Side-chain replacements in a nanobody directed at PqqD

The surface covered by the starting nanobody lay across several β-strands of coenzyme PQQ synthesis protein D (PqqD) from Cyanobacteriota, and extended over a short loop to a neighbouring helix. It mixed aromatic and aliphatic side chains with acidic groups and accessible backbone. All structures and outcomes described here were computed, and none was checked by experiment.

Target sequence: MSLTTTISTNTTVVATPEQVSSDLAGESVILNLKTGMYFGLNEVGASIWNLLQQPRSVKDICDQILDQYEVESDQCEQDVLRLLNELVESDLIEIKDVATA

Starting nanobody: QVQLQESGGGLVQAGGSLRLSCAASGRTSSFKAMGWFRQAPGKEREFVAAVSESGALTYYADSVKGRFTISRDNAKNTVFLQMNSLKPEDTAVYYCAGTNILPWSNSPSSFDYWGKGTQVTVSS

Predicted starting complex, target first:
Amino acid sequence: MSLTTTISTNTTVVATPEQVSSDLAGESVILNLKTGMYFGLNEVGASIWNLLQQPRSVKDICDQILDQYEVESDQCEQDVLRLLNELVESDLIEIKDVATA
Amino acid sequence: QVQLQESGGGLVQAGGSLRLSCAASGRTSSFKAMGWFRQAPGKEREFVAAVSESGALTYYADSVKGRFTISRDNAKNTVFLQMNSLKPEDTAVYYCAGTNILPWSNSPSSFDYWGKGTQVTVSS
Repeated sequence: MSLTTTISTNTTVVATPEQVSSDLAGESVILNLKTGMYFGLNEVGASIWNLLQQPRSVKDICDQILDQYEVESDQCEQDVLRLLNELVESDLIEIKDVATA
Repeated sequence: QVQLQESGGGLVQAGGSLRLSCAASGRTSSFKAMGWFRQAPGKEREFVAAVSESGALTYYADSVKGRFTISRDNAKNTVFLQMNSLKPEDTAVYYCAGTNILPWSNSPSSFDYWGKGTQVTVSS
């Protein structure tokens, strides 16, 4: 079933348990255990992926990336959201229900 | 616009070697990953090898591991495939591919840019 996945700054995401990953030279490689497909992420993507080993809000991810890298706040948010949507499409992360508390 | 151009294909005897090159041109500075796929007649396009943006991560299909080597020259925006110990089952059209999308994967669907392909034929 194709679901419309809307990720916003309040959305909480986490890496699915059905994968294994490792870091090599600041990049990440991820194996999806359900599909047998593997995926690569560059340095910034690997930093985001490492945060997702625990549940994180999109806002928290953006705040931490802004602390590590010299990027504009709006561009950071757009790039983070784009990557997270791609990770959902790849069955690598799960969306938790939005919590406003 | 970005264009990919393969070269180096041809006819070779089993056990021989070929080196494929693929030059990327256009305004993009660097792909997030580049790679090679191949398609034999009547078969689906299959993954051969890929190399990450930094060049540090390389991936190979099991069928070519130990025989093929992928490398990348970002200064010339070029990717290479050194093919050694070639077998008749390596006969295919080889396609250069690139992507700016993350995450990238060993699936053809993760690659946005494709060359027109170069024929490799391995005779017994």

Residues were numbered sequentially along each chain, without an antibody numbering scheme. In the binder's CDR2, S52 and S54 hydrogen-bonded to target E27 and E53 to target N42, while L57 lay against target L24 and Y59 against target V29 and Y38. In CDR3, L102 to N106 followed the target strand around Y38 to L41, with W104 pairing backbone to backbone with target G40. Each variant was made from the best design so far, the incumbent, and compared with it.

The first variant combined K32->Y in CDR1, S52->N in CDR2 and S105->N in CDR3, and was expected to be a weaker binder. The lysine had grazed target N42, while the serines had bonded to target E27 and touched target F39, respectively. No reliable binding arrangement emerged, so the new contacts were unknown and no single replacement could be blamed.

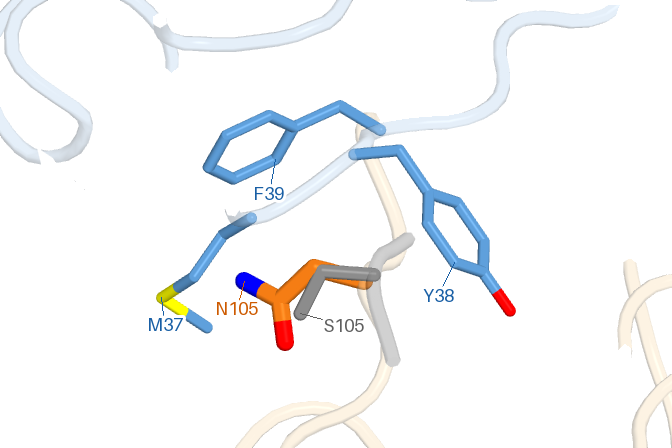
Binder S105->N beside target M37, Y38 and F39, with the old side chain in gray, the new one in orange and target residues in blue. Here and below, any dashes link polar atoms that lie close in one sampled model; a bond that most other predictions lack is treated as absent in the text.

With L57->E and S105->T, computed binding went down sharply. The leucine had rested against target L24 and the serine against target F39, but their successors could not be placed with confidence. Glutamate may have been a poor neighbour for a leucine and the nearby acidic target E27, although its effect was not separated from the threonine's.

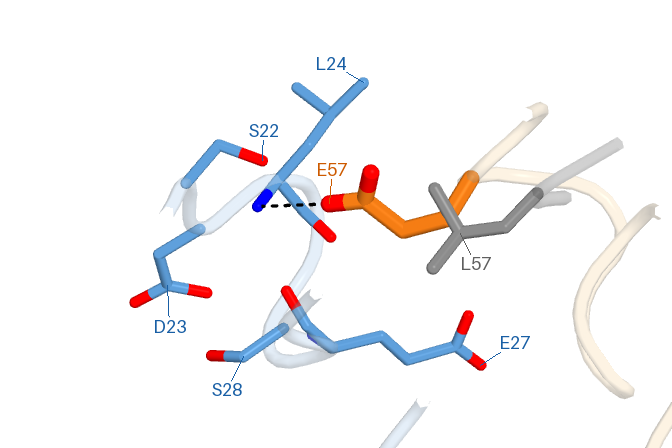
Binder L57->E with target D23, L24 and E27.

The replacements E53->S, S54->L and N106->V greatly underperformed in silico. The original residues had bonded to target N42 and E27 and touched target Y38, respectively. Leucine has no hydroxyl to offer a carboxylate, which may have mattered, but the complex was too uncertain to show it.

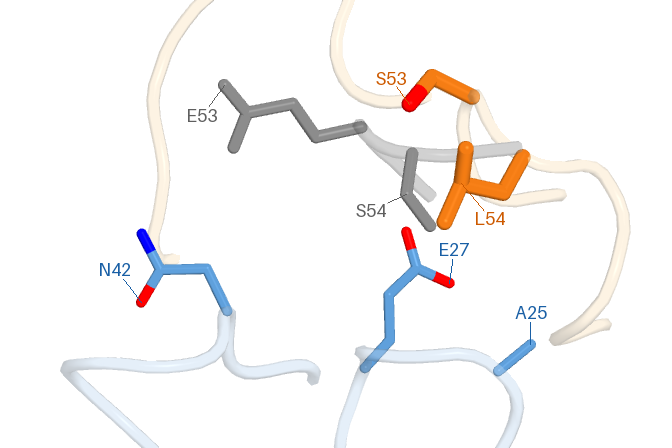
Binder E53->S and S54->L with target A25, E27 and N42.

Pairing L102->M with N106->E in CDR3 made predicted binding much weaker. The leucine had lain against target L41 and N42, and the asparagine against target Y38. One change lengthened a nonpolar side chain and the other added a charge, and no dependable model of their contacts resulted.

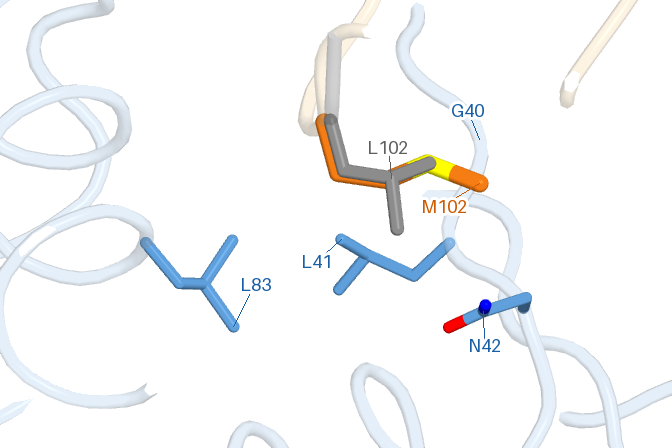
Binder L102->M, laid onto the incumbent's pose, with target L41, N42 and L83.

On its own, N106->E was predicted to destabilize the complex severely. This replacement was thus sufficient for a loss like the preceding one. In the starting arrangement, a carboxylate may have fitted less well than a neutral amide beside target Y38, though the variant's own position was unresolved.

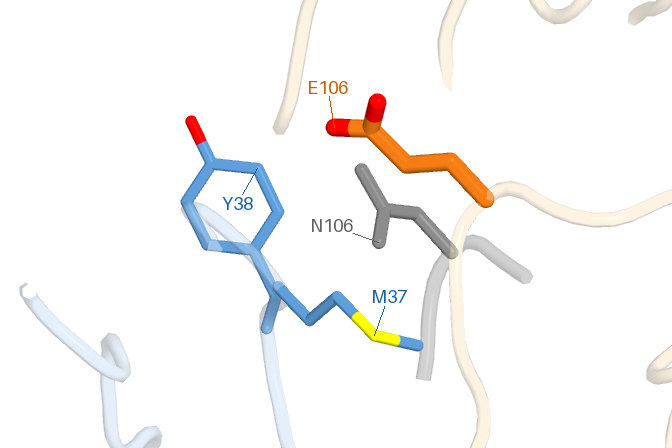
Binder N106->E beside target M37 and Y38.

K32->W left computed binding about the same. The indole made fuller contact with target N42 than the lysine had, while binder Y59 lost its contact with target Y38. The gain and the loss may have offset each other.

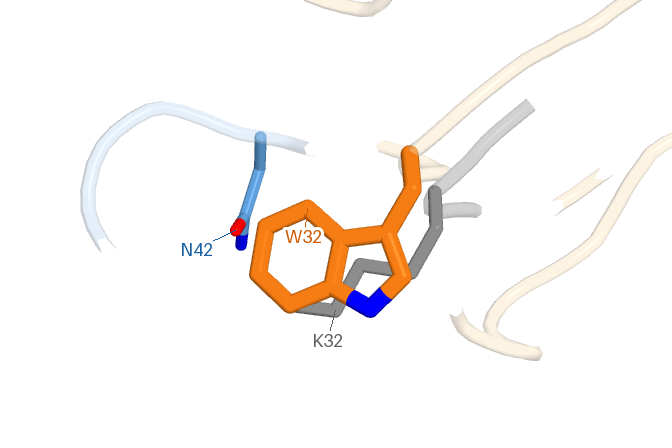
Binder K32->W beside target N42.

The variant carrying P103->L and S105->G was expected to be a weaker binder. The proline had sat among target F39, L41, E86 and L87, and the serine beside target F39. Both replacements allow more backbone freedom and could have loosened CDR3, but no trustworthy structure was available to confirm this.

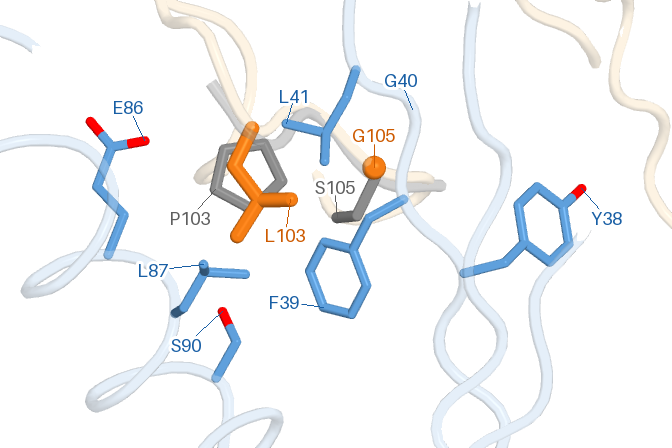
Binder P103->L and S105->G with target F39, L41, E86 and L87.

L102->M alone made little difference in silico. Methionine kept the contacts with target L41 and N42 and reached G45 and L83 on the target's helices, while binder L57 gained target S28. The longer side chain was tolerated in this arrangement, but its reach brought no evident benefit.

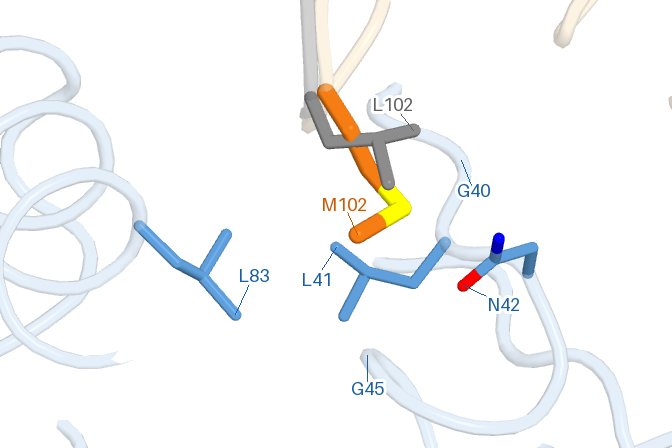
Binder L102->M with target L41, N42, G45 and L83.

Predicted binding was also roughly unchanged by Y59->R, L102->D and N106->F together. The nanobody, however, adopted a different pose. The arginine met target F39, whereas the tyrosine had touched target V29 and Y38, and neither the aspartate nor the phenylalanine held a steady contact. The result therefore said little about their fit in the original pose, and the starting design remained the incumbent.

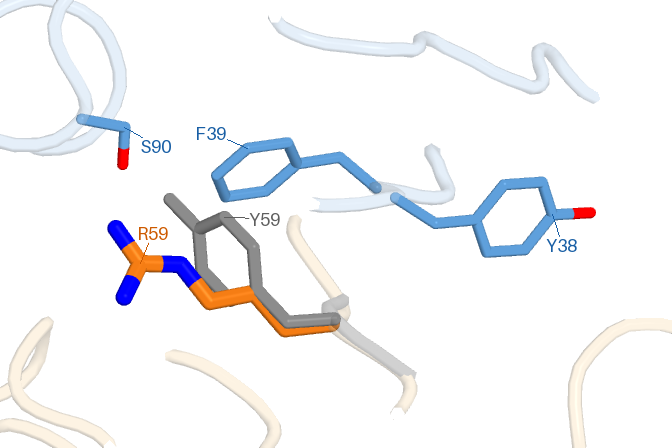
Binder Y59->R, with the old binder laid onto the new pose, near target Y38, F39 and S90.

Computed binding fell steeply with L57->F, S105->N and S107->L. The original residues had touched target L24, F39 and, marginally, M37, respectively. All the new side chains were larger, so crowding was a possible cause, but the binder could not be positioned reliably enough to tell.

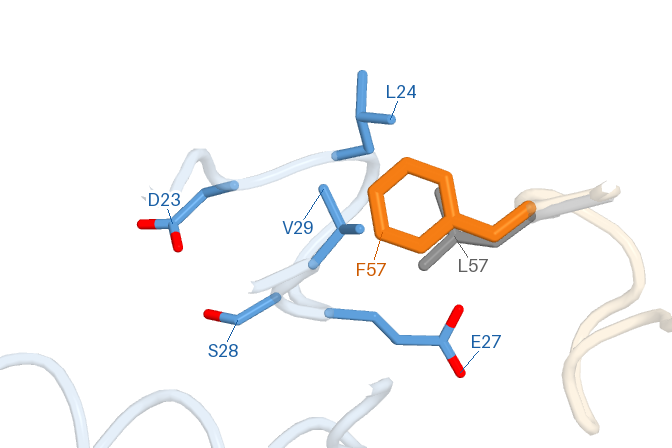
Binder L57->F, laid onto the incumbent's pose, with target L24, E27 and V29.

The single replacement L57->R underperformed in silico and gave no well-defined complex. Arginine might have paired with nearby acidic target residues, yet it removed a leucine-to-leucine contact with target L24. Along with the glutamate and phenylalanine variants, this suggested that a compact aliphatic side chain suited the position, although only arginine was tested alone.

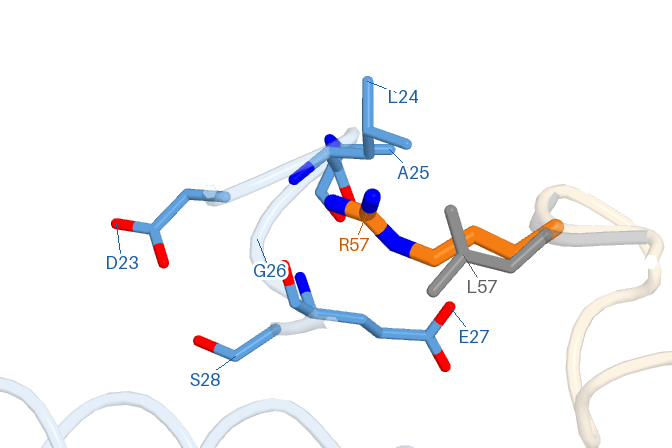
Binder L57->R, laid onto the incumbent's pose, with target D23, L24 and E27.

L102->M with P103->W was predicted to destabilize the complex. The contacts of the leucine and proline around target L41 had no reliable counterpart in the variant. Since methionine alone had been neutral, the tryptophan or the pairing was implicated, perhaps because the starting pose could not accommodate so much bulk.

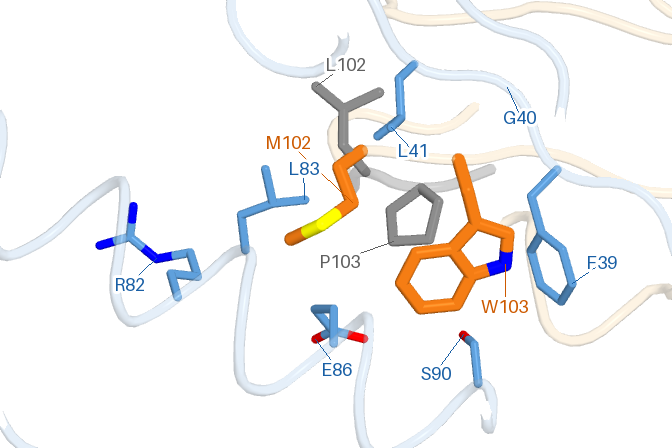
Binder L102->M and P103->W, laid onto the incumbent's pose, with target F39, L41, L83 and E86.

The combination of K32->W, P103->W and N106->E was expected to be a stronger binder, and became the incumbent. The pose shifted. Binder W32 spread over target E27, G40, L41 and N42, and W103 lay between target F39 and the helical L83 and E86, while E106 left target Y38 and only brushed M37. Binder L102 gave up target L41 but gained V44 and a backbone-to-backbone hydrogen bond with N42. Binder I101 reached target R82, and S54 lost its bonds to target E27.

Each of these replacements had previously appeared only in neutral or weaker variants. The broad indoles plausibly supported a new arrangement in which the glutamate was tolerable, but none of the three could be credited individually.

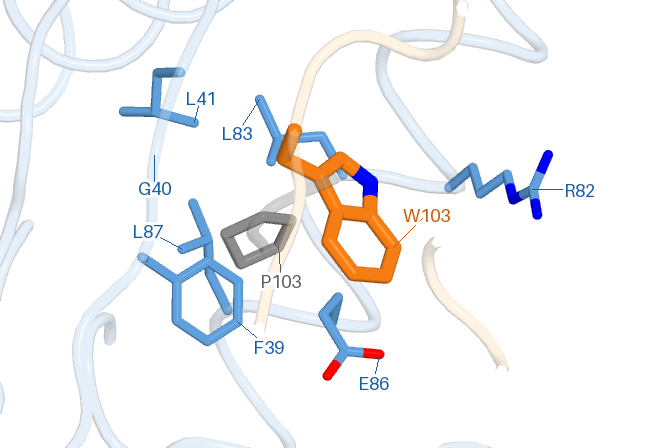
Binder P103->W with target F39, R82, L83 and E86.

Adding S105->N made predicted binding stronger, and this variant took over as incumbent. Asparagine kept the contact with target F39 and added a hydrogen bond to target E86, probably because its amide reached farther than the serine hydroxyl. Binder S54 regained a bond to target E27 and L57 touched target G40, while Y59 lost target V29. The same replacement had featured in two weaker variants, but with other partners and before the pose shifted.

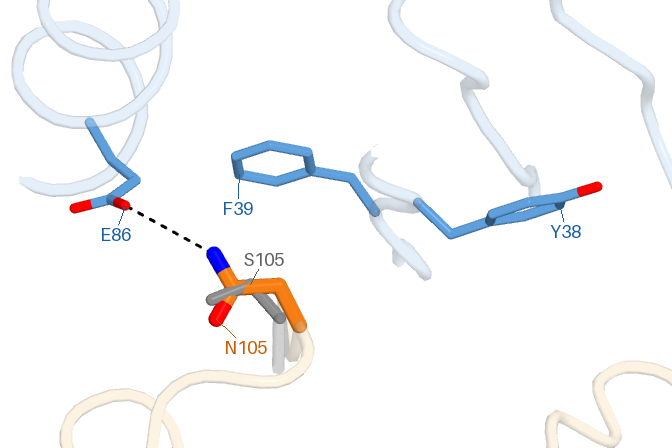
Binder S105->N with target Y38, F39 and E86.

With W32->Y, S52->N and the reversion W103->P, computed binding dropped a long way. Binder W32 had covered target E27 and G40 to N42, S52 had bonded to target E27, and W103 had touched target F39, R82, L83 and E86. No credible pose remained, consistent with the shifted arrangement depending on one or both indoles.

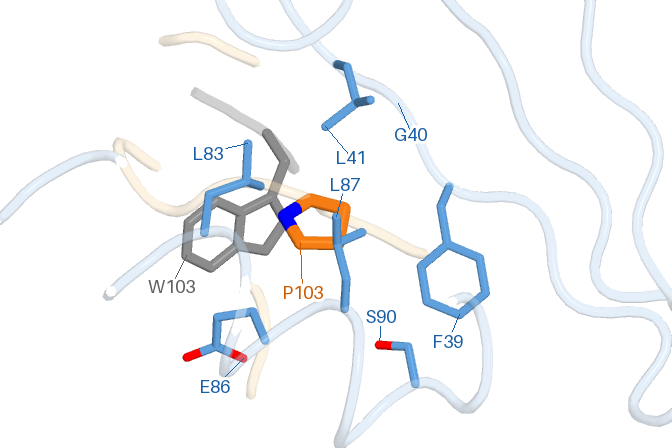
Binder W103->P with target F39, L41, L83 and E86.

L102->M, made in the new incumbent, was expected to be a much weaker binder. Methionine preserved the backbone bond to target N42 and the contacts with target V44, D79 and L83, and extended to G45 and I48. Binder L57 lost target G40. These contacts did not explain so large a decline. A side chain tolerated in the starting pose may have fitted badly once the position sat between the target's helices.

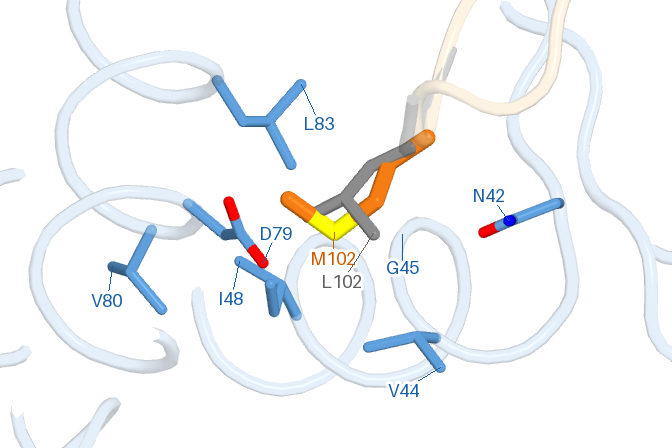
Binder L102->M with target V44, G45, I48, D79 and L83.

Predicted binding was weaker with E53->R, S54->T and L102->I. The arginine made no steady contact where the glutamate had skimmed target E27, and the threonine kept the serine's bond to that residue. Isoleucine retained the leucine's contacts and also touched target G45, but binder W32 lost target E27 and W103 lost target R82. Branching close to the backbone may have displaced the loop, though isoleucine was not tested alone.

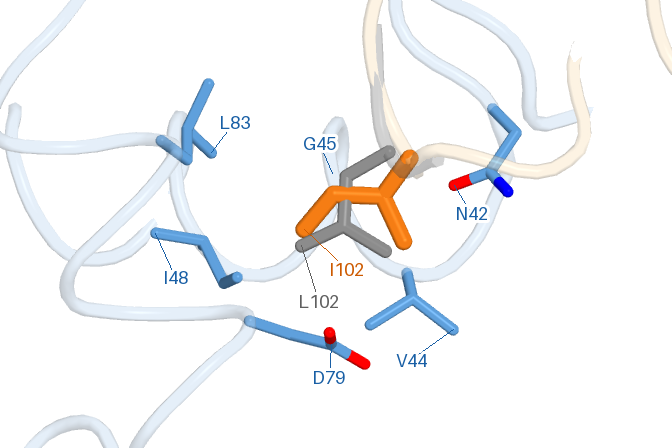
Binder L102->I with target N42, V44, D79 and L83.

The set S54->E, L102->I and D112->L also underperformed in silico. The glutamate lost the serine's bond to target E27, a like charge, and only grazed target A25. Isoleucine gained target G45 but lost D79, and removing the CDR3 aspartate abolished a salt bridge with target R82. Binder L57 lost target E27 and G40, and I101 lost target R82. These losses apparently outweighed a restored contact between binder Y59 and target V29 and a new bond from binder E106 to the backbone of target Y38.

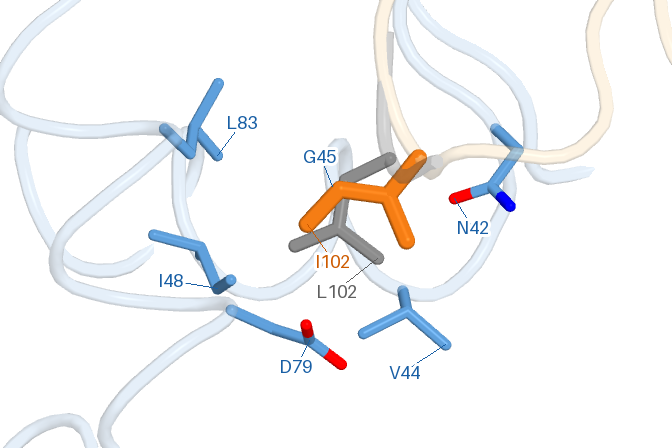
Binder L102->I with target V44, G45, D79 and L83.

S52->N together with I101->G was predicted to stabilize the complex, and both were retained. Asparagine maintained the hydrogen bond to target E27. Glycine gave up the isoleucine's contact with target R82 and formed a backbone hydrogen bond to target N42, perhaps because it let the loop approach more closely. Binder Y59 recovered target V29, and E106 bonded to the backbone of target Y38. Binder W32 lost target G40, and both S54 and L57 lost target E27. The contributions of the two replacements were not separated.

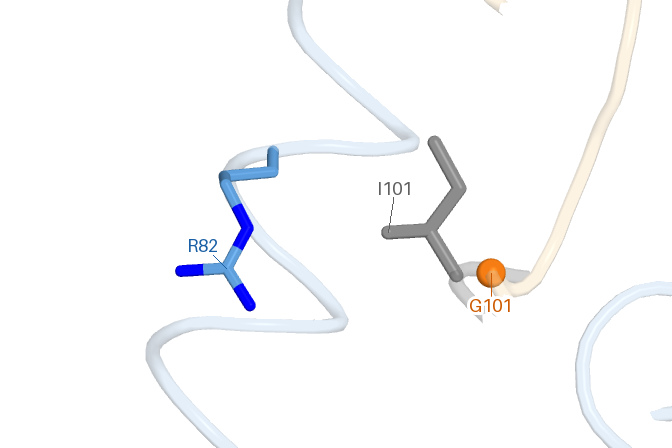
Binder I101->G near target R82.

This variant was the best overall, with a confidently modelled interface and far stronger predicted binding than the starting nanobody. It carried K32->W, S52->N, I101->G, P103->W, S105->N and N106->E.

Final nanobody: QVQLQESGGGLVQAGGSLRLSCAASGRTSSFWAMGWFRQAPGKEREFVAAVNESGALTYYADSVKGRFTISRDNAKNTVFLQMNSLKPEDTAVYYCAGTNGLWWNESPSSFDYWGKGTQVTVSS

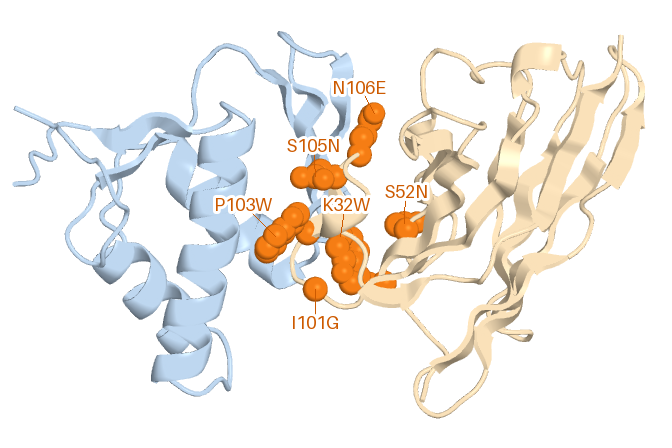
The whole final complex, with the target in pale blue, the binder in pale orange and the side chains that differ from the start as orange spheres.

For this target, the predictions favored a CDR3 that followed the target's backbone from Y38 to N42, with main-chain hydrogen bonds from binder G101, L102 and W104 and a further bond from E106. They favored leucine at binder 102 against target V44, D79 and L83, tryptophan at 103 between target F39 and the adjacent helix, and an amide at 105 within reach of target E86. Outside CDR3, the preferred design placed tryptophan at binder 32 over target E27, L41 and N42, a small hydrogen-bond donor at 52 for target E27, leucine at 57 against target L24, and tyrosine at 59 against target V29 and Y38.

The predictions argued against a charge at binder 57, methionine at 102 in the shifted pose and, less conclusively, isoleucine at 102 or an acid at 54. They also cautioned against adopting W32, W103 or E106 separately, since these improved computed binding only as a set, and against taking a longer list of contacts as evidence of a better fit.